# Fitting a minibinder to a Streptomyces AfsR/SARP regulator

A protein surface that mixes oily and charged side chains asks two things of a binder. It has to cover the hydrocarbon, and it has to do so without cutting the nearby charges off from water or from a partner. The site considered here, on an AfsR/SARP family transcriptional regulator from Streptomyces, posed that problem with a mostly helical face of leucine, alanine and phenylalanine bordered by arginine and histidine.

The target sequence: MRLHALEAIGRHHRHHGRLCMALTYAMTAAEAEPLRESAHRDITAVHLAEGNATEALRHFASYRHRPRRELGLAPSTEYRRLLAPYLSHPSDTR

The starting minibinder, 90 residues long: DIDRPKELLIENLKQFGQDDDSTVKAVEEAKDASEFVDVMIKLMVYFKKNSPGLDILIEIIRFMVEYLVETSGLENKEEIMKQLEEIMSQ

Folding the sequences together gives this model.
């Protein structure tokens, strides 16, 4: 199964609330290509959908900390923006 | 506002076994983003020097510092970002 198909199926499951399946597909894509940021964003999005901001932050940190970070693979602005709403109180968005 | 980032930091300190009373108190007592960033930088320096098994916790704290720098209008943003890079380098 190609990586784009795994990601599409995983996102479909996440949008329908099937978070265990969504995580399985996202993790499969990340195992196949560990430097693929979109797969890691999908894993993080599943953790956020579960209400587990702590685990989402841990996954982001693990992705950024990889031994190959000297290759300039800093997380994108898109990945950091995914996490930002979960670092503020809902009332702070006014 | 720093209340949610403080809560998340304390939760992560607990998960990594680093939630001793003095550490939690220092986090809770920070009054604004500038003080909170200062506390977080001190924690990163301490953990980096003393705790080789805490790299993931250090990265979580680094992200929170980056978040506050981007959102809080701190005057010394470039200095803070340089400090982060220095802490993370070997």
């Amino acid at each position: 199964m190609r990586l784009h198909a795994l990601e599409a199926i995983g996102r479909h499951h996440r949008h329908h609330g099937r978070l265990c399946m969504a995580l399985t597909y996202a993790m499969t894509a990340a195992e196949a290509e560990p430097l693929r940021e979109s797969a890691h964003r999908d894993i993080t999005a599943v953790h956020l959908a579960e209400g587990n901001a702590t685990e989402a932050l841990r996954h982001f940190a693990s992705y950024r900390h990889r031994p190959r970070r000297e290759l300039g693979l800093a997380p994108s602005t898109e990945y950091r923006r995914l996490l930002a709403p979960y670092l503020s109180h809902p009332s702070d968005t006014r | 506002d720093i209340d949610r980032p403080k809560e998340l930091l304390i939760e992560n300190l607990k998960q990594f076994g680093q939630d001793d009373d003095s550490t939690v108190k220092a986090v809770e007592e920070a009054k604004d983003a500038s003080e909170f960033v200062d506390v977080m930088i001190k924690l990163m320096v301490y953990f980096k020097k003393n705790s080789p098994g805490l790299d993931i916790l250090i990265e979580i704290i680094r992200f929170m510092v980056e978040y506050l720098v981007e959102t809080s209008g701190l005057e010394n943003k470039e200095e803070i970002m340089k400090q982060l890079e220095e802490i993370m380098s070997q």

All structures and outcomes here were computed, so they are predictions of binding and not measurements.

The binder met the target with two helices. Helix 1 reached from the target's L87 across to T54 and R58. Helix 4 lay over the target's hydrophobic patch of L57, F60, L83 and L87, and also presented acidic side chains to R64 and R80. At each step, a script made one or two mutations in the current lead, and the variant was compared with that lead.

## The hydrophobic patch and its rim

The first step, F63N in binder helix 4, produced a large predicted loss. F63 had rested against the target's L57, F60, R80, L83 and L87, and with asparagine there the binder could no longer be placed reliably. A small polar amide covers much less surface than a phenyl ring and is costly to remove from water, which probably made it a poor partner for this patch.

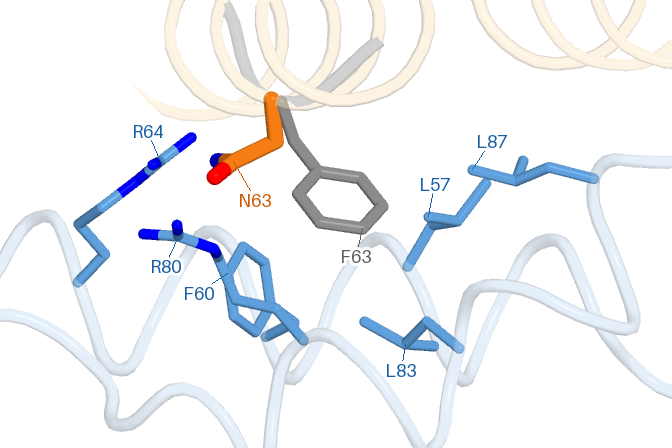
F63N overlaid on the earlier design's pose, with the old side chain in gray, the new one in orange, and target residues L57, F60, R64, R80, L83 and L87 in blue. In every panel, a dashed line is a polar contact in that particular model; the text goes by what most predictions agree on, which may be fewer bonds.

With L8F in helix 1, predicted affinity fell. The binder's leucine had lain against L57 and L87 of the target, whereas the variant had no dependable pose. Both side chains are hydrophobic, so shape was the likelier issue: a broad, rigid ring may not have fitted the space that leucine occupied.

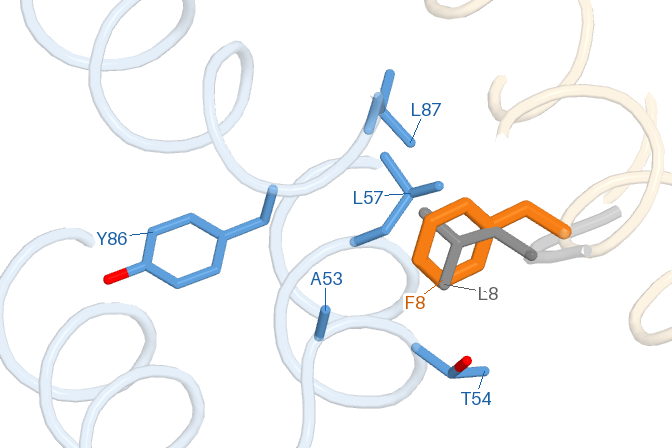
L8F beside the target's A53, T54, L57, Y86 and L87.

Y67K was predicted to be severely damaging. The binder's tyrosine had covered the target's A84 and L87, and the lysine variant's placement was uncertain. Lysine offers no flat face to lay over those nonpolar side chains, and it would bring a positive charge to an already arginine-rich surface. Either could have contributed.

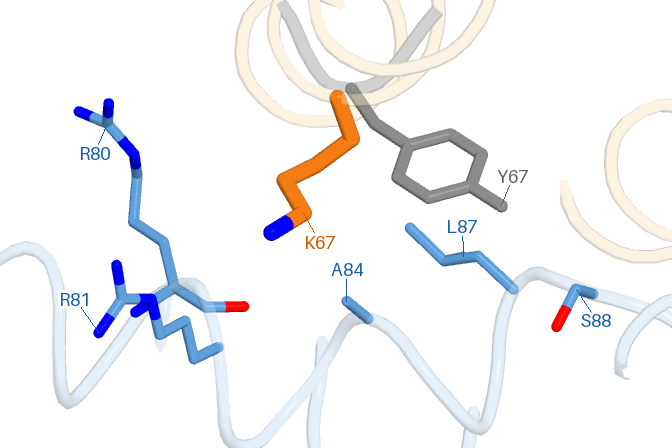
Y67K overlaid on the earlier design's pose, near the target's R80, R81, A84, L87 and S88.

Step 4 combined D1S and E66D, for a predicted loss. The binder's D1, in the N-terminal loop, had no persistent contact, while E66 in helix 4 had formed a salt bridge with the target's R64. No trustworthy pose emerged for the variant. The shorter reach of aspartate was a plausible cause, but this step could not separate the two mutations. The starting design remained the current lead.

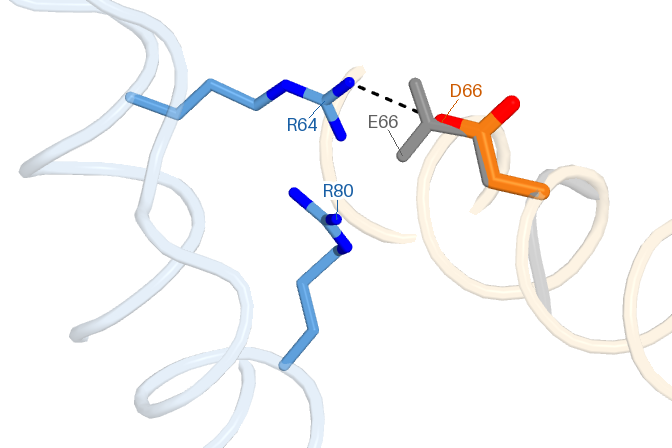
E66D with the target's R64 and R80.

## Across T54, R58 and A61

N12L in helix 1 brought a predicted gain and became the current lead. The binder's asparagine had only grazed the target's T54 and L57, but leucine settled against T54. Its neighbors adjusted too: E11 traded its hydrogen bond to T54 for a nonpolar contact, Q15 took up a hydrogen bond to that threonine, and F16 came to rest on the target's R58. Threonine carries both a methyl and a hydroxyl group, so a hydrophobic neighbor alongside a polar one may have suited it well.

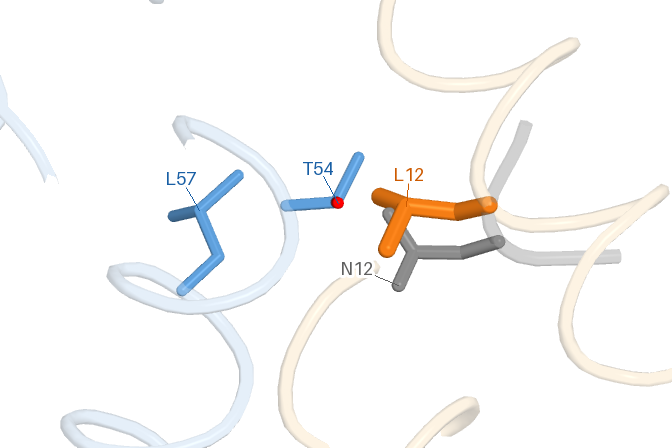
N12L next to the target's T54 and L57.

Predicted affinity fell sharply when D1E and E59D were made together. The binder's D1 had merely brushed the target's H89, whereas E59 in helix 4 had leaned on A61 and formed a salt bridge with R64. The variant could not be positioned with confidence. Aspartate keeps the charge but is one methylene shorter, perhaps too short to serve both partners, although D1E could not be ruled out as a cause.

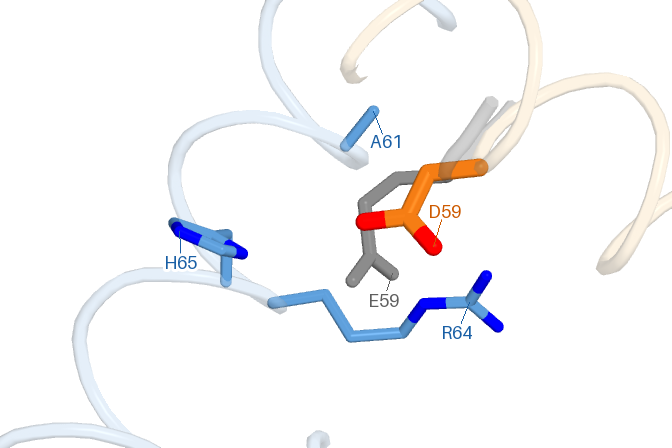
E59D with the target's A61, R64 and H65.

I60V in helix 4 was predicted to be advantageous, and it was carried forward with N12L. Isoleucine had touched the target's L57, R58 and A61. Valine kept only L57, while the binder's L12 and I56 both gained contact with R58. Removing a little bulk may have let the surrounding residues close in on the arginine, a reminder that a side chain's own contacts tell only part of its effect.

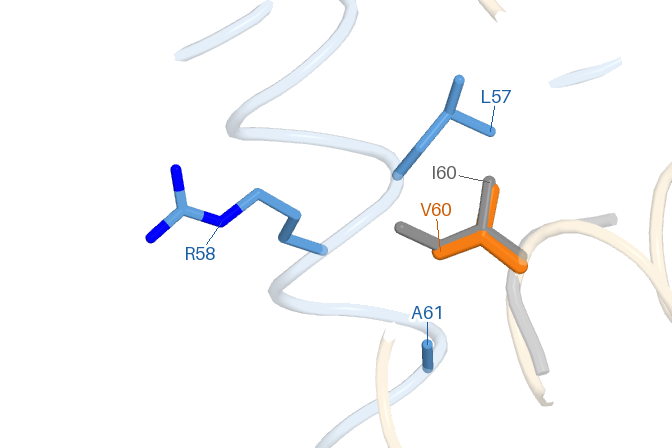
I60V against the target's L57, R58 and A61.

## Charged side chains near L87 and R64

Step 8, R4K at the start of helix 1, gave a predicted loss. The binder's arginine had lain against the target's L87, and lysine instead made a hydrogen bond to the backbone of P85. Elsewhere, the binder's V60 picked up A61 and F63 picked up R64, yet the variant still fared worse. Since the charge was unchanged, the flat guanidinium group of arginine may simply have been a better cover for this edge of the patch.

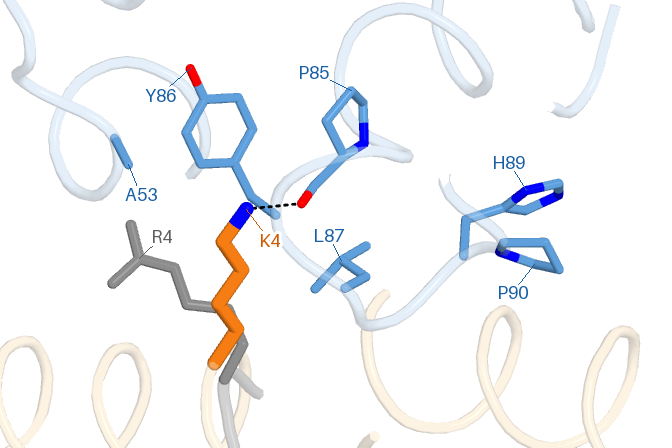
R4K among the target's A53, P85, Y86, L87, H89 and P90.

E66D, now made alone, was predicted to be damaging. Aspartate preserved the salt bridge with the target's R64, but the binder's I56 lost contact with R58, and E59 lost a backbone hydrogen bond with R64. One reading is that the shorter acid could reach its partner only by shifting helix 4. Aspartate is also less favorable within a helix than glutamate. The result was consistent with E66D having contributed to the loss in step 4.

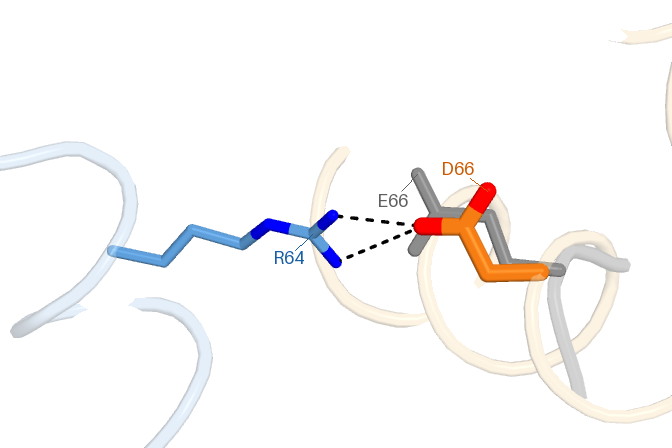
E66D facing the target's R64.

## Helix 4 against A61 and H65

I56A led to a steep predicted loss. In the current lead, the binder's I56 nestled among the target's R58, A61, S62 and H65, and with alanine the binding arrangement became uncertain. Several of those partners are polar, but an arginine's carbon chain and a histidine's ring still provide packing surface. A single methyl group was probably too small to fill the space between them.

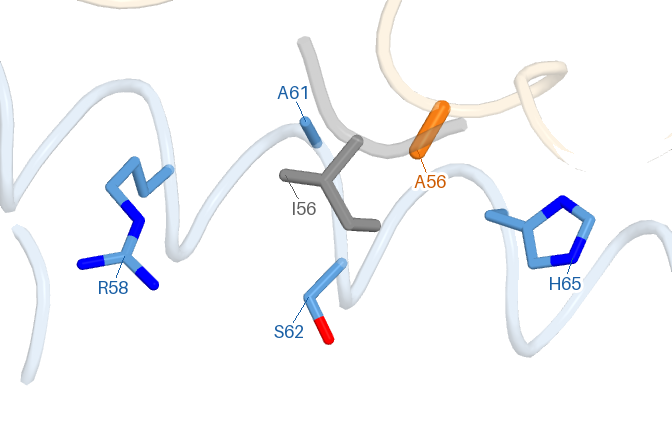
I56A amid the target's R58, A61, S62 and H65.

At the same position, I56S was predicted to be highly damaging. It removed the same branched side chain from between the target's R58, A61, S62 and H65, and it too left no reliable pose. A hydroxyl could in principle hydrogen-bond with these neighbors, but it brought no rescue. Together, the two variants suggested that position 56 needed nonpolar bulk.

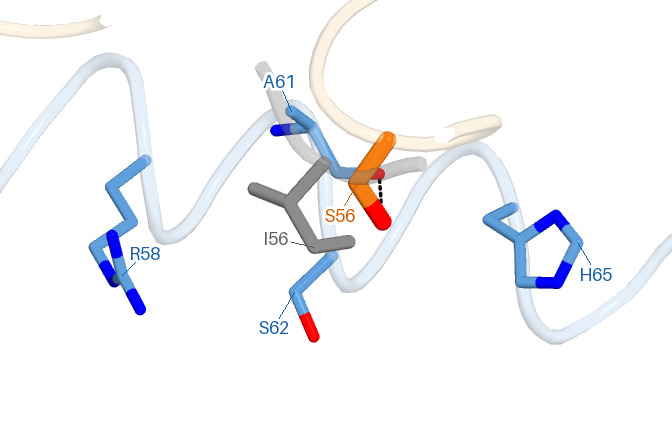
I56S with the target's R58, A61, S62 and H65.

Under E59R, predicted affinity dropped a long way. The binder's glutamate had been resting on the target's A61 and H65, hydrogen-bonding with H65, and engaging R64 through both a salt bridge and a backbone hydrogen bond. The arginine variant had no convincing placement. Reversing the charge would remove the salt bridge and set one arginine against another, a likely source of repulsion.

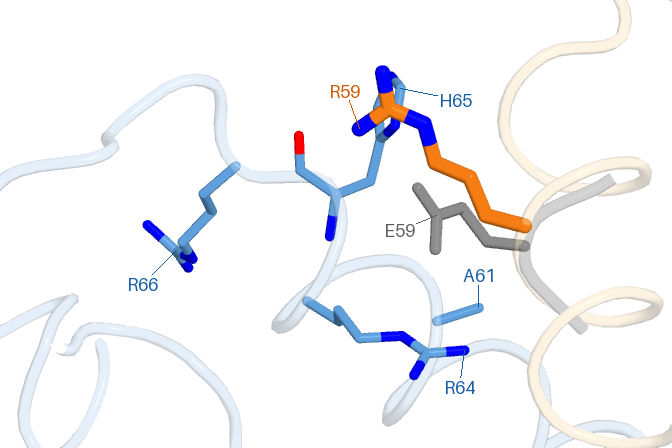
E59R overlaid on the earlier design's pose, near the target's A61, R64, H65 and R66.

The next step, E59F, registered a large predicted loss, and its pose was likewise unresolved. A phenyl ring might pack against the target's A61 or H65, but it cannot replace a carboxylate's salt bridge to R64 or its hydrogen bond to H65. Taken with E59R and the paired E59D variant, this pointed to a need for both the negative charge and the length of glutamate. The current lead still held just N12L and I60V.

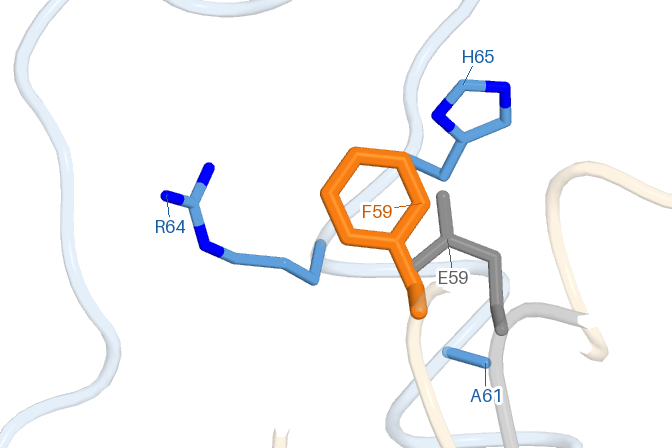
E59F beside the target's A61, R64 and H65.

## The N-terminus and helix 1

D1T was predicted to be damaging. The binder's aspartate had only skimmed the target's S88 and P90, while threonine made contact with H89. Along with that, the binder's R4 left L87, and both R4 and L8 met the target's Y86. The start of helix 1 seemed to have shifted, perhaps unfavorably, but these contacts did not clearly explain the loss.

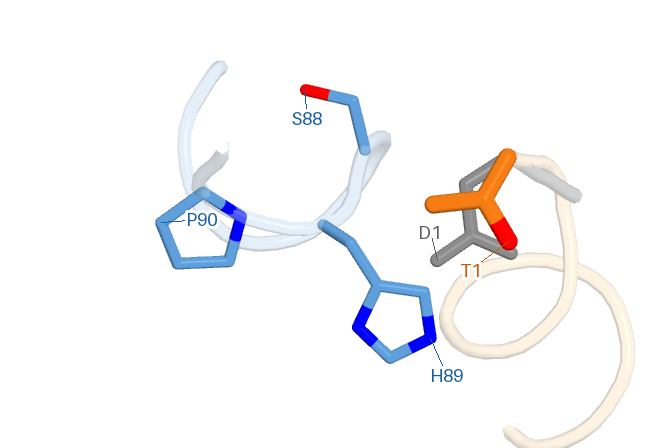
D1T near the target's S88, H89 and P90.

Predicted affinity rose with the pair D1S and F16D, and both entered the current lead. The binder's S1 made no lasting contact where D1 had made only glancing ones. In helix 1, F16 had lain against the target's R58, and aspartate replaced that packing with a salt bridge. The binder's L12 also gained a backbone hydrogen bond with R58 and V60 came into contact with it, while L8 let go of L57. Giving the arginine a countercharge was an appealing explanation, but neither mutation was tried alone, so the gain belonged to the pair.

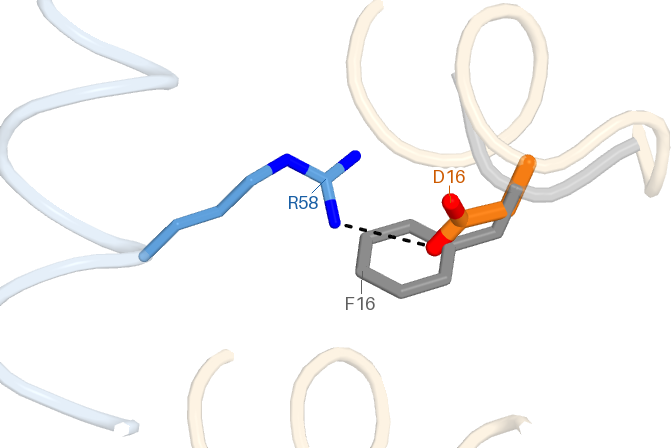
F16D with the target's R58.

Step 16, L12A, resulted in a predicted loss. Leucine had packed against the target's T54 and R58 and shared a backbone hydrogen bond with R58, whereas alanine hardly reached either. The binder's Q15 lost its hydrogen bond to T54 and E11 recovered one, undoing part of the rearrangement seen with N12L. L8 regained contact with L57 and L87, which was not enough. Leucine had now outperformed both asparagine and alanine, suggesting that a sizable hydrophobic side chain suited this position.

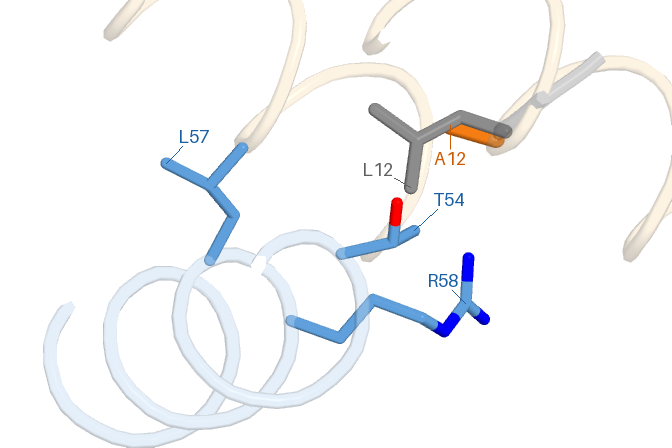
L12A alongside the target's T54, L57 and R58.

## Helix 5 and the flanks of the site

I80V in binder helix 5 was predicted to be tolerated, with essentially no change. Neither isoleucine nor valine had any sustained contact with the target, so a conservative mutation here had little direct way to matter. It was not carried forward.

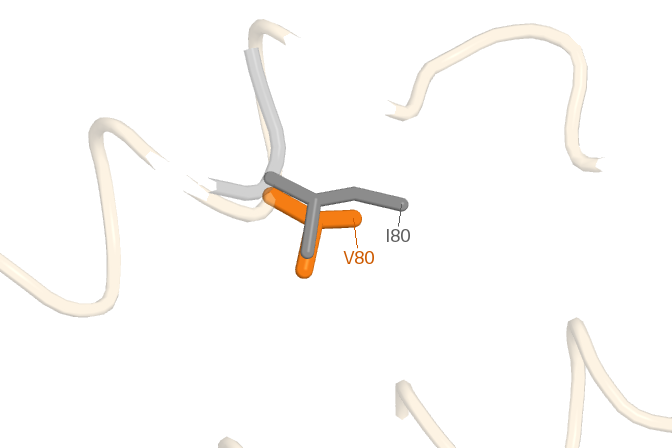
I80V, with no target residue close enough to be drawn.

R62Y in helix 4 left predicted affinity about where it was. The binder's arginine had sat near the like charge of the target's R64, and tyrosine packed against R64 instead. The binder's E59 gained a salt bridge with R68 but lost its backbone hydrogen bond with R64, I56 lost A61, and R4 moved from L87 to Y86, which L8 also touched. These changes may have canceled out, or the repulsion may have been mild to begin with. The current lead kept R62.

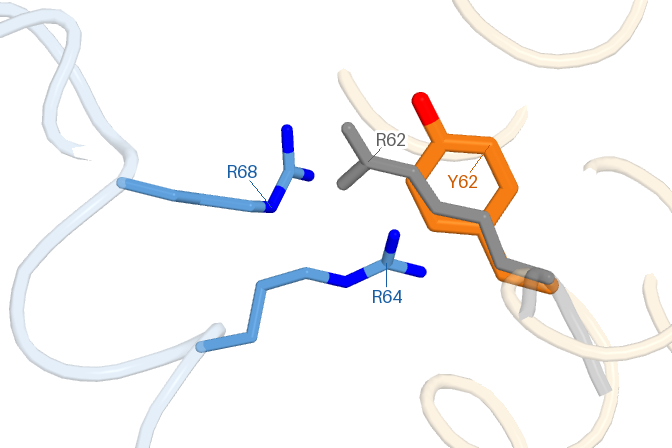
R62Y with the target's R64 and R68.

Q15E and Y67H together produced a predicted loss. The binder's Q15 had hydrogen-bonded with the target's T54 and R58; glutamate kept the bond to T54, packed against it, and formed a salt bridge with R58. Histidine, like tyrosine, still covered A84 and L87. Meanwhile the binder's R4 left L87 for Y86 and a hydrogen bond to the backbone of P85, and L8 also met Y86. The smaller, more polar ring may have been a poorer cover, or E15 may have crowded the negative charge of D16. The step could not assign the loss to either mutation.

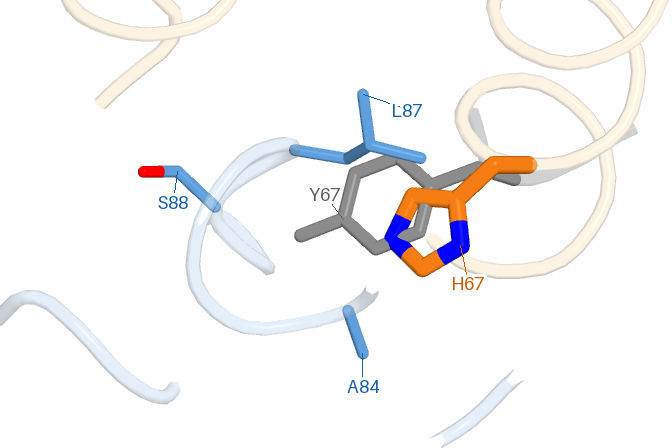
Y67H over the target's A84, L87 and S88.

## What this target wants from a binder

The best design overall came from step 15 and carried D1S, N12L, F16D and I60V. It showed a large predicted gain over the start, and its interface was modelled with confidence.

Its sequence: SIDRPKELLIELLKQDGQDDDSTVKAVEEAKDASEFVDVMIKLMVYFKKNSPGLDILIEVIRFMVEYLVETSGLENKEEIMKQLEEIMSQ

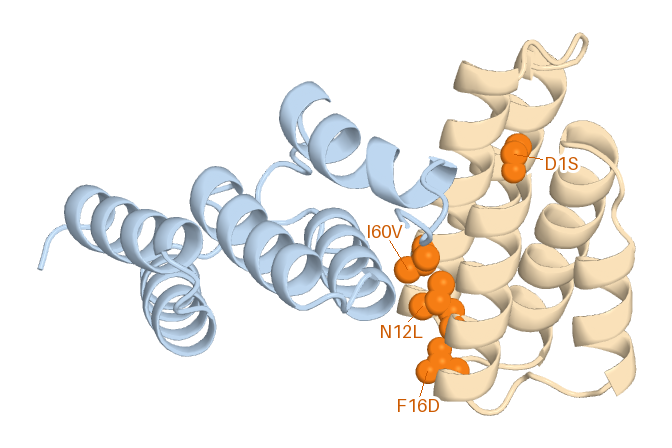
The whole final complex, with the target in pale blue, the binder in pale orange, and the side chains that differ from the start as orange spheres.

The predictions favored an interface built on binder helix 4, with phenylalanine at 63 over the target's hydrophobic patch, tyrosine at 67 over A84 and L87, and isoleucine at 56 between R58 and H65. At 60, the smaller valine was preferred to isoleucine. The target's R64 was best served by full-length glutamates at binder positions 59 and 66, whereas position 62 accepted either arginine or tyrosine.

On binder helix 1, the predictions favored arginine at 4 against L87, leucine over phenylalanine at 8, and leucine at 12 against T54 and R58. The best design also offered R58 polar partners in Q15 and D16, although the aspartate was only ever tested together with S1.

The predictions argued against small or polar replacements at 12, 56 and 63, lysine at 4 or 67, a positive or aromatic side chain at 59, and a shortened acid at 66. Overall, they favored treating this target's arginines as both charges and packing surfaces, with well-fitted hydrocarbon along their carbon chains and acids placed within easy reach of their tips.